A tryptophan on a helix, with hydrophobic side chains and a histidine nearby, marks the binding site on our target, a DUF433 domain-containing protein from Chloroflexota (the sequence may cover just one domain).

Target: MTTPTAAFNVTAAHITKTPDVRGGKPCIAGRGIKVQNVYVWHEHLGMSADEIASAYSLSLVQVHAALTYAFEHLDEIRTDILEGERIAEAIQKQNPSRIQEKLNHIQKDGD

Starting minibinder, 78 residues in four helices: SEEEAVKKFHKLIHELAFSDEKQREKILKEIKKLIKENIKSDKAVEKALNIIKYAIVMSDNEKVILHLIDLRWELINQ

In silico complex, binder last:
Amino acid sequence: MTTPTAAFNVTAAHITKTPDVRGGKPCIAGRGIKVQNVYVWHEHLGMSADEIASAYSLSLVQVHAALTYAFEHLDEIRTDILEGERIAEAIQKQNPSRIQEKLNHIQKDGD
Amino acid sequence: SEEEAVKKFHKLIHELAFSDEKQREKILKEIKKLIKENIKSDKAVEKALNIIKYAIVMSDNEKVILHLIDLRWELINQ
């Protein structure tokens, strides 16, 4: 039986958390693209790793590092998504006139 | 094609999130034109709504979020 001679953290060189960059959320190093973005594009919008790399000018290494980080830290990523939903709802509640303006606009256009 | 319009919609929504206020006005006009002219079928609208949903969730900018909410309304009510 052979014992591994080394173990490597494959995401450490590619994924960073930097205070004041995207709220300190995990990002692809040197880019303003969050791990969360790559996760959502792949898992919820159905983009392949190749499509993400092409669309956002990322290497396949960067895309796969982001996906690996996301799957290793699913609770963190899902919590961040839920927090984003909560923030969006709060903003909508603080701006009820926007919804009323759209309703009024529809009624006015219907005249 | 409608698939190409949805891909362009996705890229414009991404650009909106990273734009300054001057660029934002131009990008919004392009997005509204795509909604009005090219994103019509139920399938395409559903994809566009899903793109907006997650763009709202992932945005760090209240003004961008408000613009995305307005775009969602326009897409639903066309």
């Amino acid at each position: 039986m052979t014992t591994p001679t080394a173990a490597f953290n494959v995401t450490a060189a590619h994924i960073t958390k930097t205070p004041d960059v995207r709220g300190g959320k995990p990002c692809i190093a040197g880019r303003g693209i969050k791990v969360q973005n790559v996760y959502v594009w792949h898992e919820h919008l159905g983009m392949s790793a190749d499509e993400i790399a092409s669309a956002y000018s990322l290497s396949l290494v960067q895309v796969h590092a982001a996906l690996t980080y996301a799957f290793e830290h699913l609770d963190e990523i899902r919590t961040d998504i839920l927090e984003g939903e909560r923030i969006a709802e709060a903003i909508q509640k603080q701006n009820p006139s926007r919804i009323q303006e759209k309703l009024n606009h529809i009624q006015k256009d219907g005249d | 094609s409608e698939e190409e319009a949805v891909k362009k919609f996705h890229k414009l929504i991404h650009e909106l999130a990273f734009s300054d206020e001057k660029q934002r006005e131009k990008i919004l006009k392009e997005i509204k034109k795509l909604i009005k002219e090219n994103i019509k079928s139920d399938k395409a609208v559903e994809k566009a709504l899903n793109i907006i949903k997650y763009a709202i969730v992932m945005s760090d900018n209240e003004k961008v979020i408000l613009h995305l909410i307005d775009l969602r309304w326009e897409l639903i009510n066309q």

Every structure and outcome here is computed from models of the two proteins together, not measured. Each mutant is made from the working design, the best so far, and compared with it. Changes are always in the binder, and the residues they contact are the target's.

## Mutant 1: Helices 3 and 4

Problem: Binder Y54 rests against target V40 and H44, hydrogen-bonding to the latter, while R72 hydrogen-bonds to Q92. What is the predicted effect of Y54→L/R72→P on binding?

Solution: Decline, and a large one. L54 touches V40, H44 and L45, P72 touches I99, and both hydrogen bonds disappear. Losing the aromatic ring may hurt, as may placing proline in a helix.

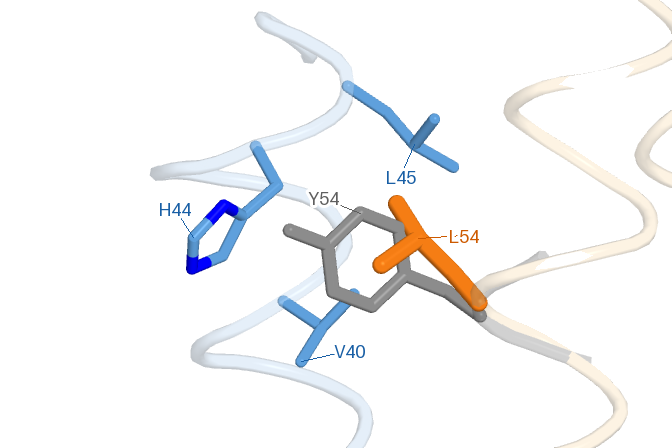
Y54→L beside target V40, H44 and L45, with the old side chain gray, the new one orange and target residues blue. Here and below, any dashes link polar atoms that lie close in one sampled model; the description keeps to bonds found in a majority of the models.

## Mutant 2: Along helix 4

Problem: E62 lies against target I91, E74 grazes K102, and N77 has no lasting contact. Is E62→D/E74→Q/N77→H predicted to bind worse?

Solution: Yes. D62 hardly reaches I91, and neither Q74 nor H77 engages the target. Aspartate may be too short here, though the removed charge at 74 could also matter.

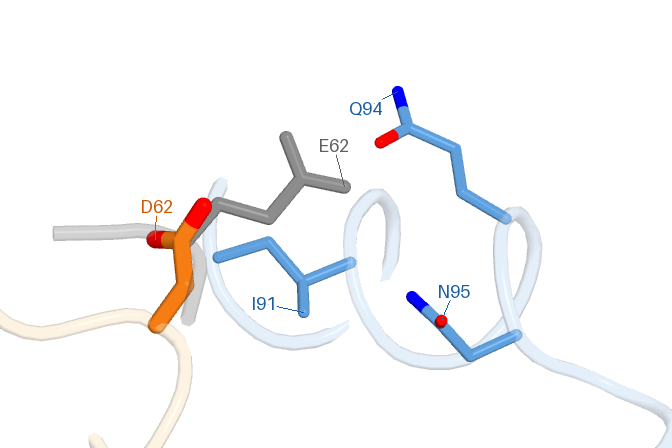
E62→D with target I91, Q94 and N95.

## Mutant 3: Helices 1 and 3

Problem: K11 brushes target A55, and I51 sits against L45. Before we order K11→N/I51→P, is it expected to hurt binding?

Solution: Yes, badly. N11 makes no stable contact and P51 only skims L45. Proline lacks the backbone NH a helix needs, so it probably disturbs helix 3 besides giving up hydrophobic contact.

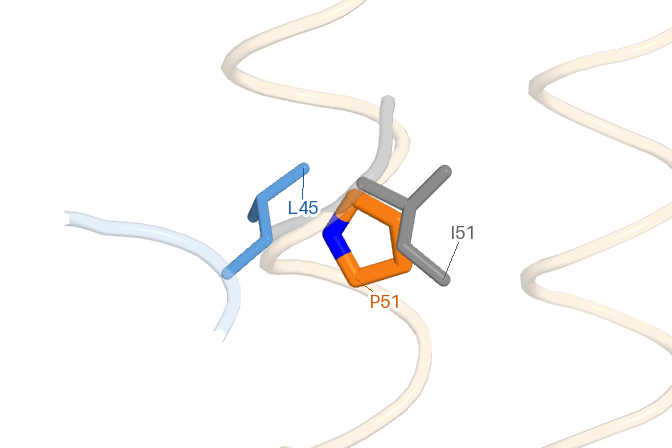
I51→P beside target L45.

## Mutant 4: Three aliphatic residues

Problem: I51 meets target L45, I56 grazes A88, and L66 lies on I91 and N95. What verdict describes predicted binding after I51→Y/I56→Y/L66→Q?

Solution: Decline, a steep one. The model cannot place the binder confidently, leaving no contacts to interpret. Crowding by the tyrosines and a polar group facing I91 are both possible causes.

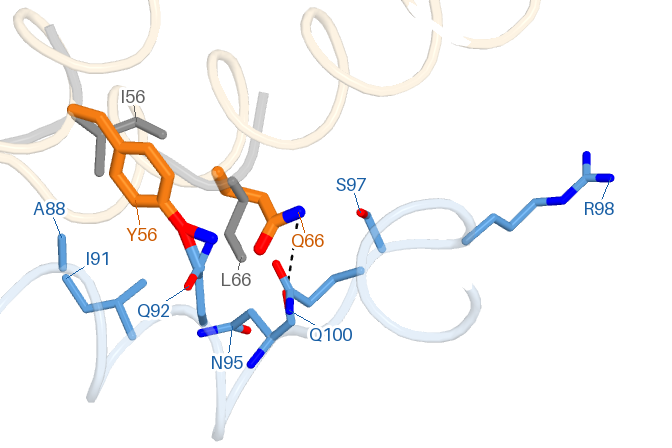
L66→Q and I56→Y with target A88, I91, Q92, N95, S97, R98 and Q100.

## Mutant 5: Positions 54, 58 and 62

Problem: Y54 contacts target V40 and H44, and E62 contacts I91. M58 touches Q36, N37 and V40, and its backbone hydrogen-bonds to K34. Does Y54→I/M58→L/E62→H weaken predicted binding?

Solution: Yes, greatly. L58 and H62 keep their predecessors' contacts. I54 touches V40, H44 and L45 but cannot hydrogen-bond to H44, and binder V57 leaves G84. As in mutant 1, the missing ring is a suspect.

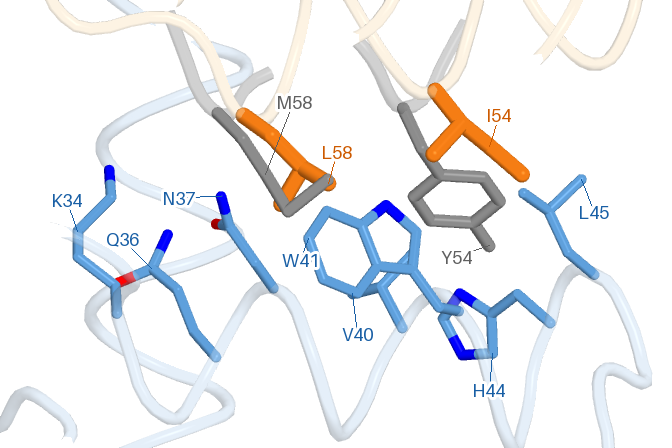
M58→L and Y54→I with target K34, Q36, N37, V40, W41, H44 and L45.

## Mutant 6: Along helix 3

Problem: I51 rests on target L45, and V57 on I81, G84 and E85. If we order I51→S/V57→T, should we expect binding to suffer?

Solution: Yes, severely, and no reliable binding arrangement emerges. Both changes put hydroxyls where hydrocarbon met the target, plausibly making these surfaces costlier to bury.

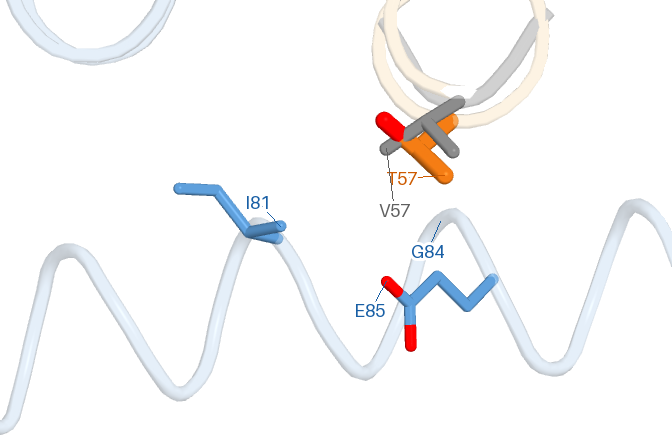
V57→T with target I81, G84 and E85.

## Mutant 7: Positions 14 and 58

Problem: H14 lies against target W41 and Y56. M58 touches Q36, N37 and V40, with a backbone hydrogen bond to K34. What does H14→M/M58→T do to predicted binding?

Solution: Improvement. M14 meets the same aromatic rings, which flexible, nonpolar methionine may suit better. T58 keeps K34 and Q36, gives up V40 and hydrogen-bonds to N37. Either change could be responsible, and both enter the working design.

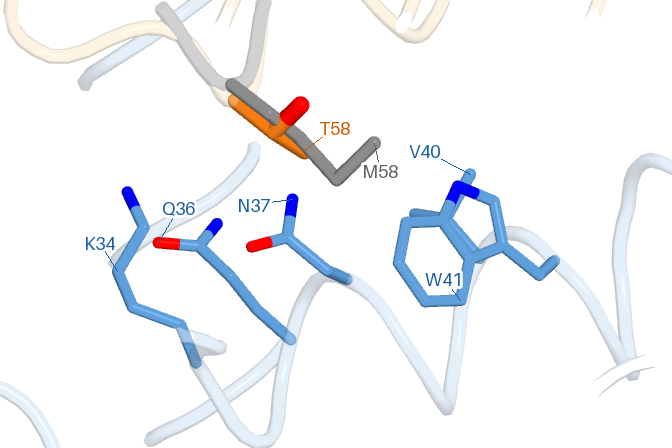
M58→T with target K34, Q36, N37, V40 and W41.

## Mutant 8: Positions 51 and 74

Problem: I51 contacts target L45, while E74 now has no regular partner. Is I51→Y/E74→Q a poorer binder in the model?

Solution: Yes. Y51 still meets L45 and Q74 stays clear, but binder N50 loses its hydrogen bond to the H44 backbone. The bulky ring may displace its neighbour, although E74→Q also appeared in unsuccessful mutant 2.

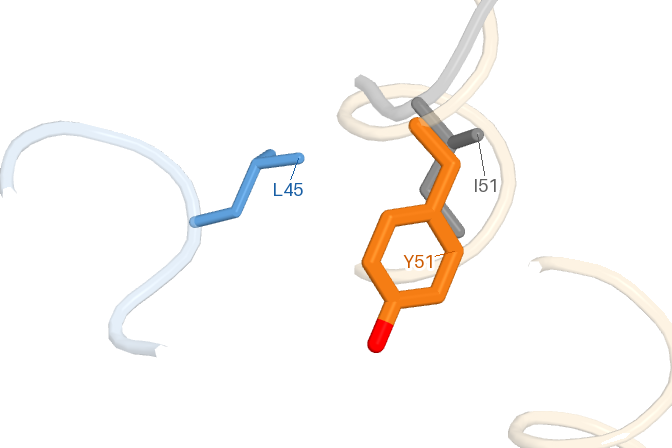
I51→Y beside target L45.

## Mutant 9: Positions 50 and 69

Problem: N50 hydrogen-bonds to the backbone of target H44, and I69 touches Q92. Before N50→K/I69→Y goes on the order sheet, is it predicted to harm binding?

Solution: No, it helps. K50 keeps the hydrogen bond and adds contact with L45. Y69 lies across A88 and Q92 and hydrogen-bonds to the A88 backbone, while binder R72 lets go of Q92. Both longer side chains may cover the target better, and both are carried forward.

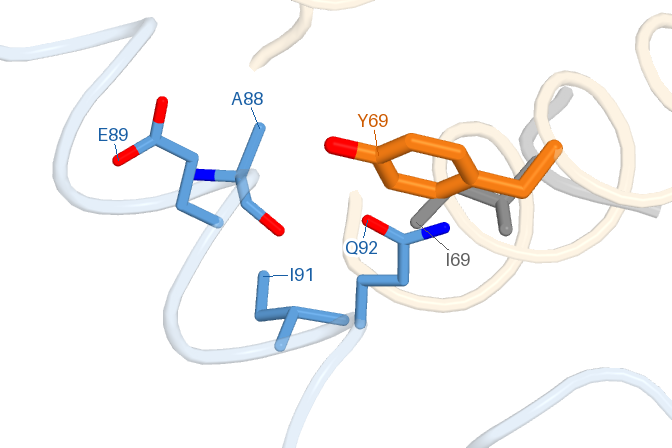
I69→Y with target A88, E89, I91 and Q92.

## Mutant 10: Two tyrosines

Problem: Y54 engages target V40 and H44, and Y69 engages A88 and Q92, each with hydrogen bonding. Which word sums up the predicted effect of Y54→T/Y69→G?

Solution: Decline, by a wide margin. T54 touches V40 and L45 but not H44, and G69 loses hold of the target. The binder shifts, parting its H10 from W41 and L45. The rings probably help seat helices 3 and 4, and glycine also destabilizes helices.

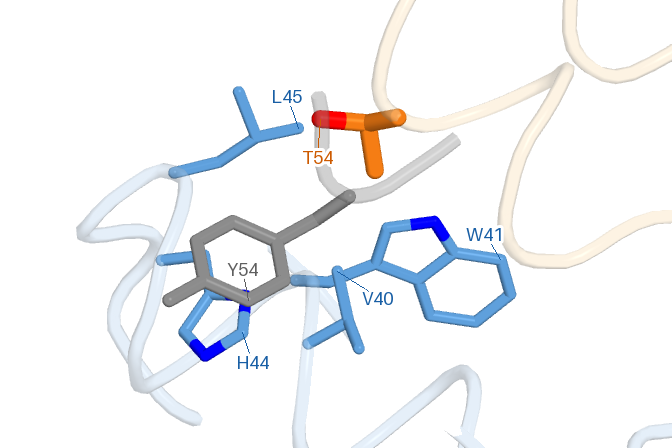
Y54→T with target V40, W41, H44 and L45.

## Mutant 11: Two histidines

Problem: V57 now touches target E85, and W73 lies on I99 and Q100. Does V57→H/W73→H bind worse in the prediction?

Solution: It does. H57 keeps E85, but H73 only brushes I99, and binder K7 loses a salt bridge to target E51. Histidine likely offers too little hydrophobic surface to replace tryptophan.

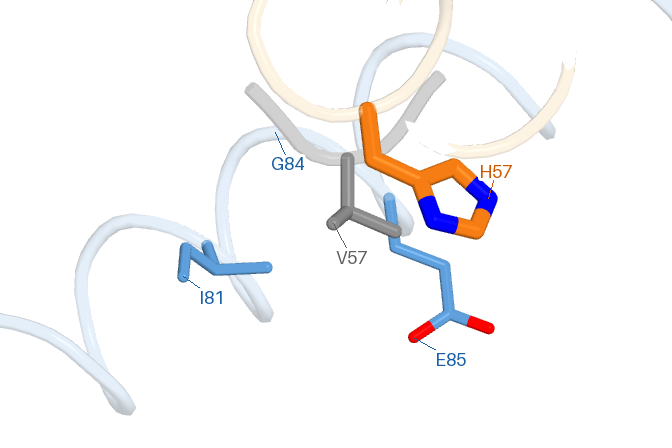
V57→H with target I81, G84 and E85.

## Mutant 12: Helices 1 and 4

Problem: K11 has no lasting contact, F18 rests on target R22 and W41, and Y69 holds A88 and Q92. Would ordering K11→Q/F18→T/Y69→W cost us predicted binding?

Solution: Yes, a great deal. Q11 grazes A55, T18 loses both partners, and W69 retains only Q92. Threonine seems too small to reach W41, and tryptophan does not reproduce tyrosine's bond to A88.

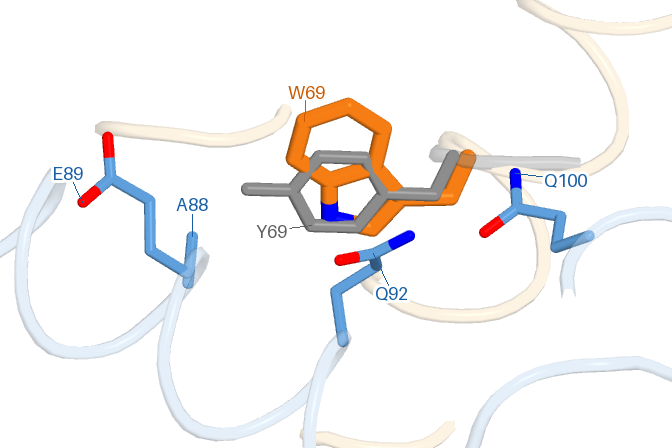
Y69→W with target A88, E89, Q92 and Q100.

## Mutant 13: Helix 3 and its loop

Problem: V57 touches target E85, and D60, in the following loop, forms salt bridges with R22 and K34. How does predicted binding respond to V57→T/D60→N?

Solution: Decline, a sharp one. T57 stays on E85, but N60 merely skims R22, G23 and K34. This positive patch probably needs a negative partner, though threonine may share the blame.

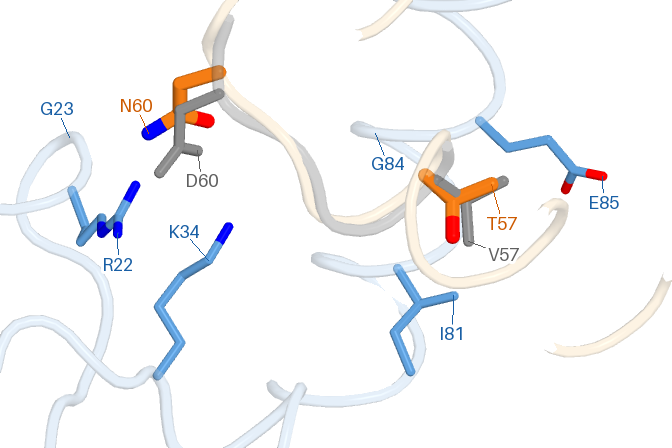
V57→T and D60→N with target R22, G23, K34, I81, G84 and E85.

## Mutant 14: Positions 57 and 69

Problem: V57 meets target E85, while Y69 covers A88 and Q92 and bonds to the A88 backbone. Is V57→T/Y69→H expected to be the weaker binder?

Solution: Yes, much weaker. T57 keeps E85, and H69 touches and hydrogen-bonds to Q92 but abandons A88. Histidine may be too short, yet V57→T recurs in large declines and cannot be cleared.

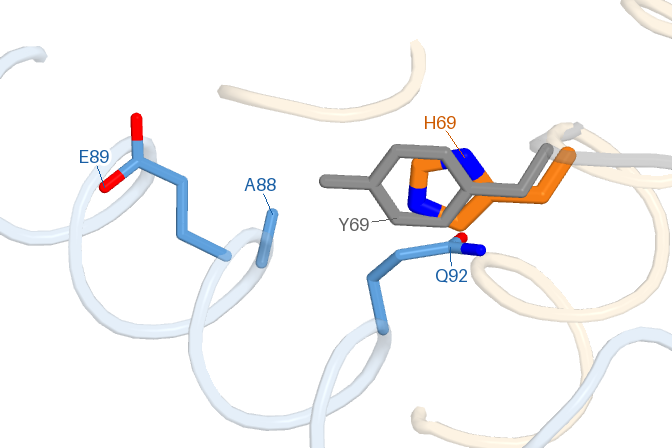
Y69→H with target A88, E89 and Q92.

## Mutant 15: The face of helix 4

Problem: L66 lies on target I91 and N95, Y69 holds A88 and Q92, and D70 grazes S97 and R98. Before ordering L66→H/Y69→Q/D70→N, should we expect a binding penalty?

Solution: Yes, a heavy one. H66 scarcely reaches its partners and N70 has none. Q69 retains Q92 and the A88 backbone bond but no longer lies against A88, and distant contacts with W41, L45 and E51 lapse. That bond alone appears insufficient without hydrophobic packing.

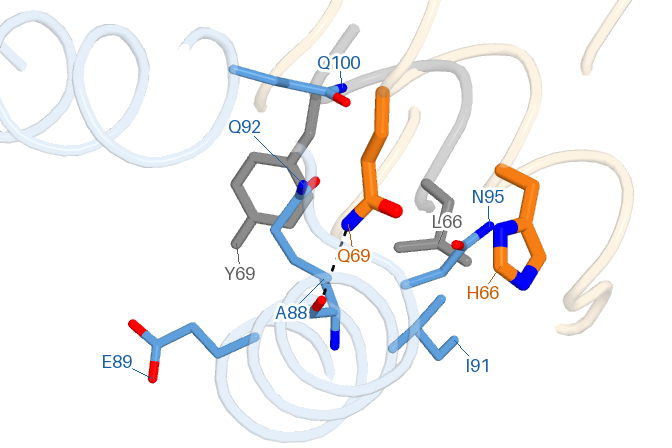
Y69→Q and L66→H with target A88, E89, I91, Q92, N95 and Q100.

## Mutant 16: Positions 54, 66 and 69

Problem: Y54 contacts target V40 and H44, L66 contacts I91 and N95, and Y69 contacts A88 and Q92. What verdict fits predicted binding after Y54→Q/L66→M/Y69→K?

Solution: Decline, a major one, and the binder's placement becomes uncertain. Trading both rings for flexible polar chains plausibly removes its anchors. Methionine's own effect cannot be separated.

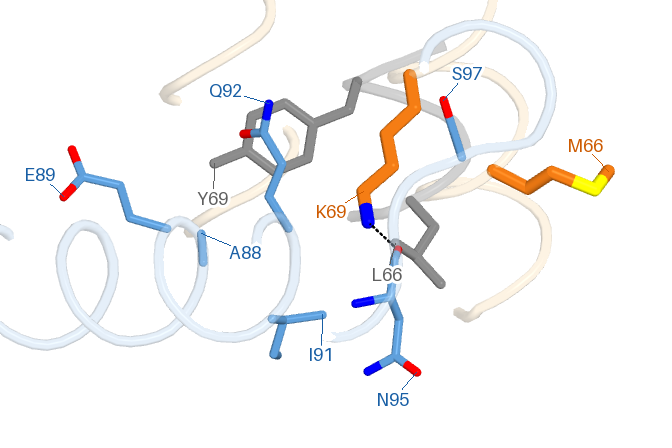
Y69→K and L66→M with target A88, E89, I91, Q92, N95 and S97.

## Mutant 17: Positions 56 and 66

Problem: I56 brushes target A88, and L66 rests on I91 and N95. Does I56→V/L66→A leave a worse binder in the model?

Solution: Yes, far worse. V56 settles against A88, but A66 no longer reaches the target. Leaving I91 less covered is the likelier cause, although valine may also loosen the binder's core.

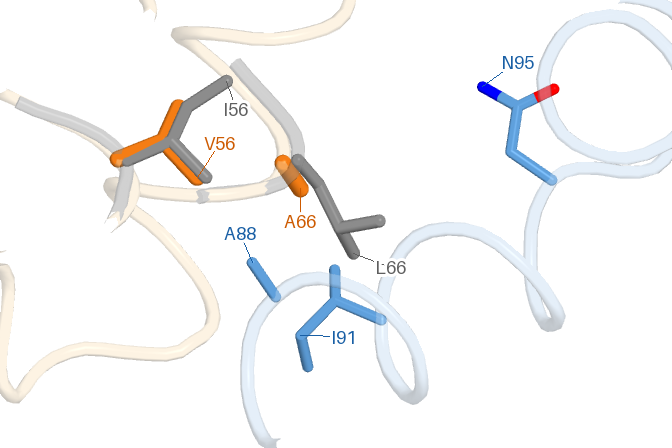
L66→A and I56→V with target A88, I91 and N95.

## Mutant 18: Helices 2 and 3

Problem: Binder L34 makes no regular target contact, Y54 touches and hydrogen-bonds to H44 and meets V40, and V57 touches E85. If we order L34→Y/Y54→W/V57→I, is binding predicted to suffer?

Solution: No, it improves. Y34 stays off the target. W54 keeps V40 and H44, I57 keeps E85, and both reach I81. The hydrogen bonds from position 54 to H44 and from T58 to N37 vanish, so broader hydrophobic coverage seems to outweigh them. No change is isolated, and all three are kept.

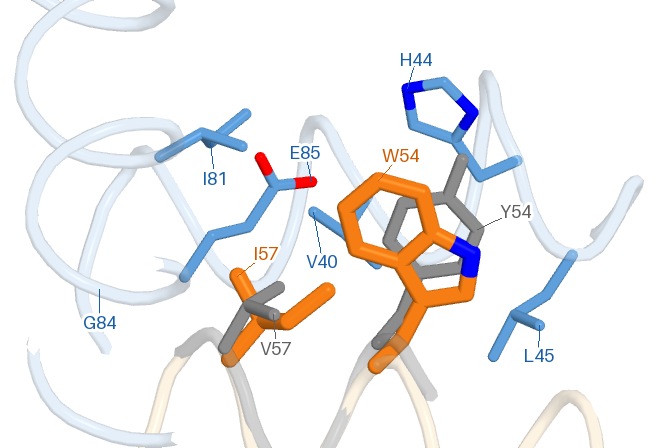
Y54→W and V57→I with target V40, H44, L45, I81, G84 and E85.

## What the target wants

Mutant 18 is the best design overall, with a confidently modelled interface and far better predicted binding than the start. It carries H14→M/L34→Y/N50→K/Y54→W/V57→I/M58→T/I69→Y.

Final sequence: SEEEAVKKFHKLIMELAFSDEKQREKILKEIKKYIKENIKSDKAVEKALKIIKWAIITSDNEKVILHLYDLRWELINQ

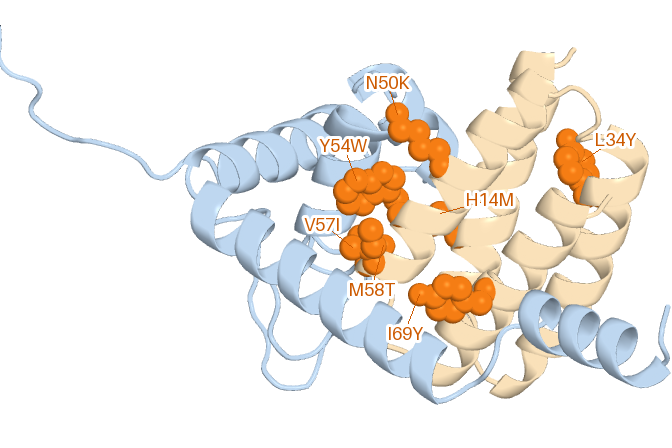
The final complex, with the target pale blue, the binder pale orange and side chains that differ from the start as orange spheres.

Because changes always came in groups, each preference is an inference. On binder helix 3, the predictions favor a large aromatic at 54 against target V40, H44 and I81, flanked by isoleucines at 51 for L45 and at 57 for I81 and E85. K50 and T58 add hydrogen bonds involving backbone atoms, to H44 and K34. In the loop, a negative charge at 60 suits target R22 and K34.

On helix 1, the favored design surrounds target W41 with H10, M14 and F18, and pairs K7 with target E51. On helix 4, it uses E62, I65 and L66 to cover I91, a tyrosine at 69 to lie on A88 and Q92 while bonding to the A88 backbone, and W73 to meet R98 and I99.

The predictions argue against helical prolines, small or polar replacements at hydrophobic contacts, and neutralizing D60. Extra bulk pays only where it appears to fit: tryptophan at 54 belongs to the best design, whereas tryptophan at 69 and tyrosine at 51 occur only in mutants predicted to bind worse.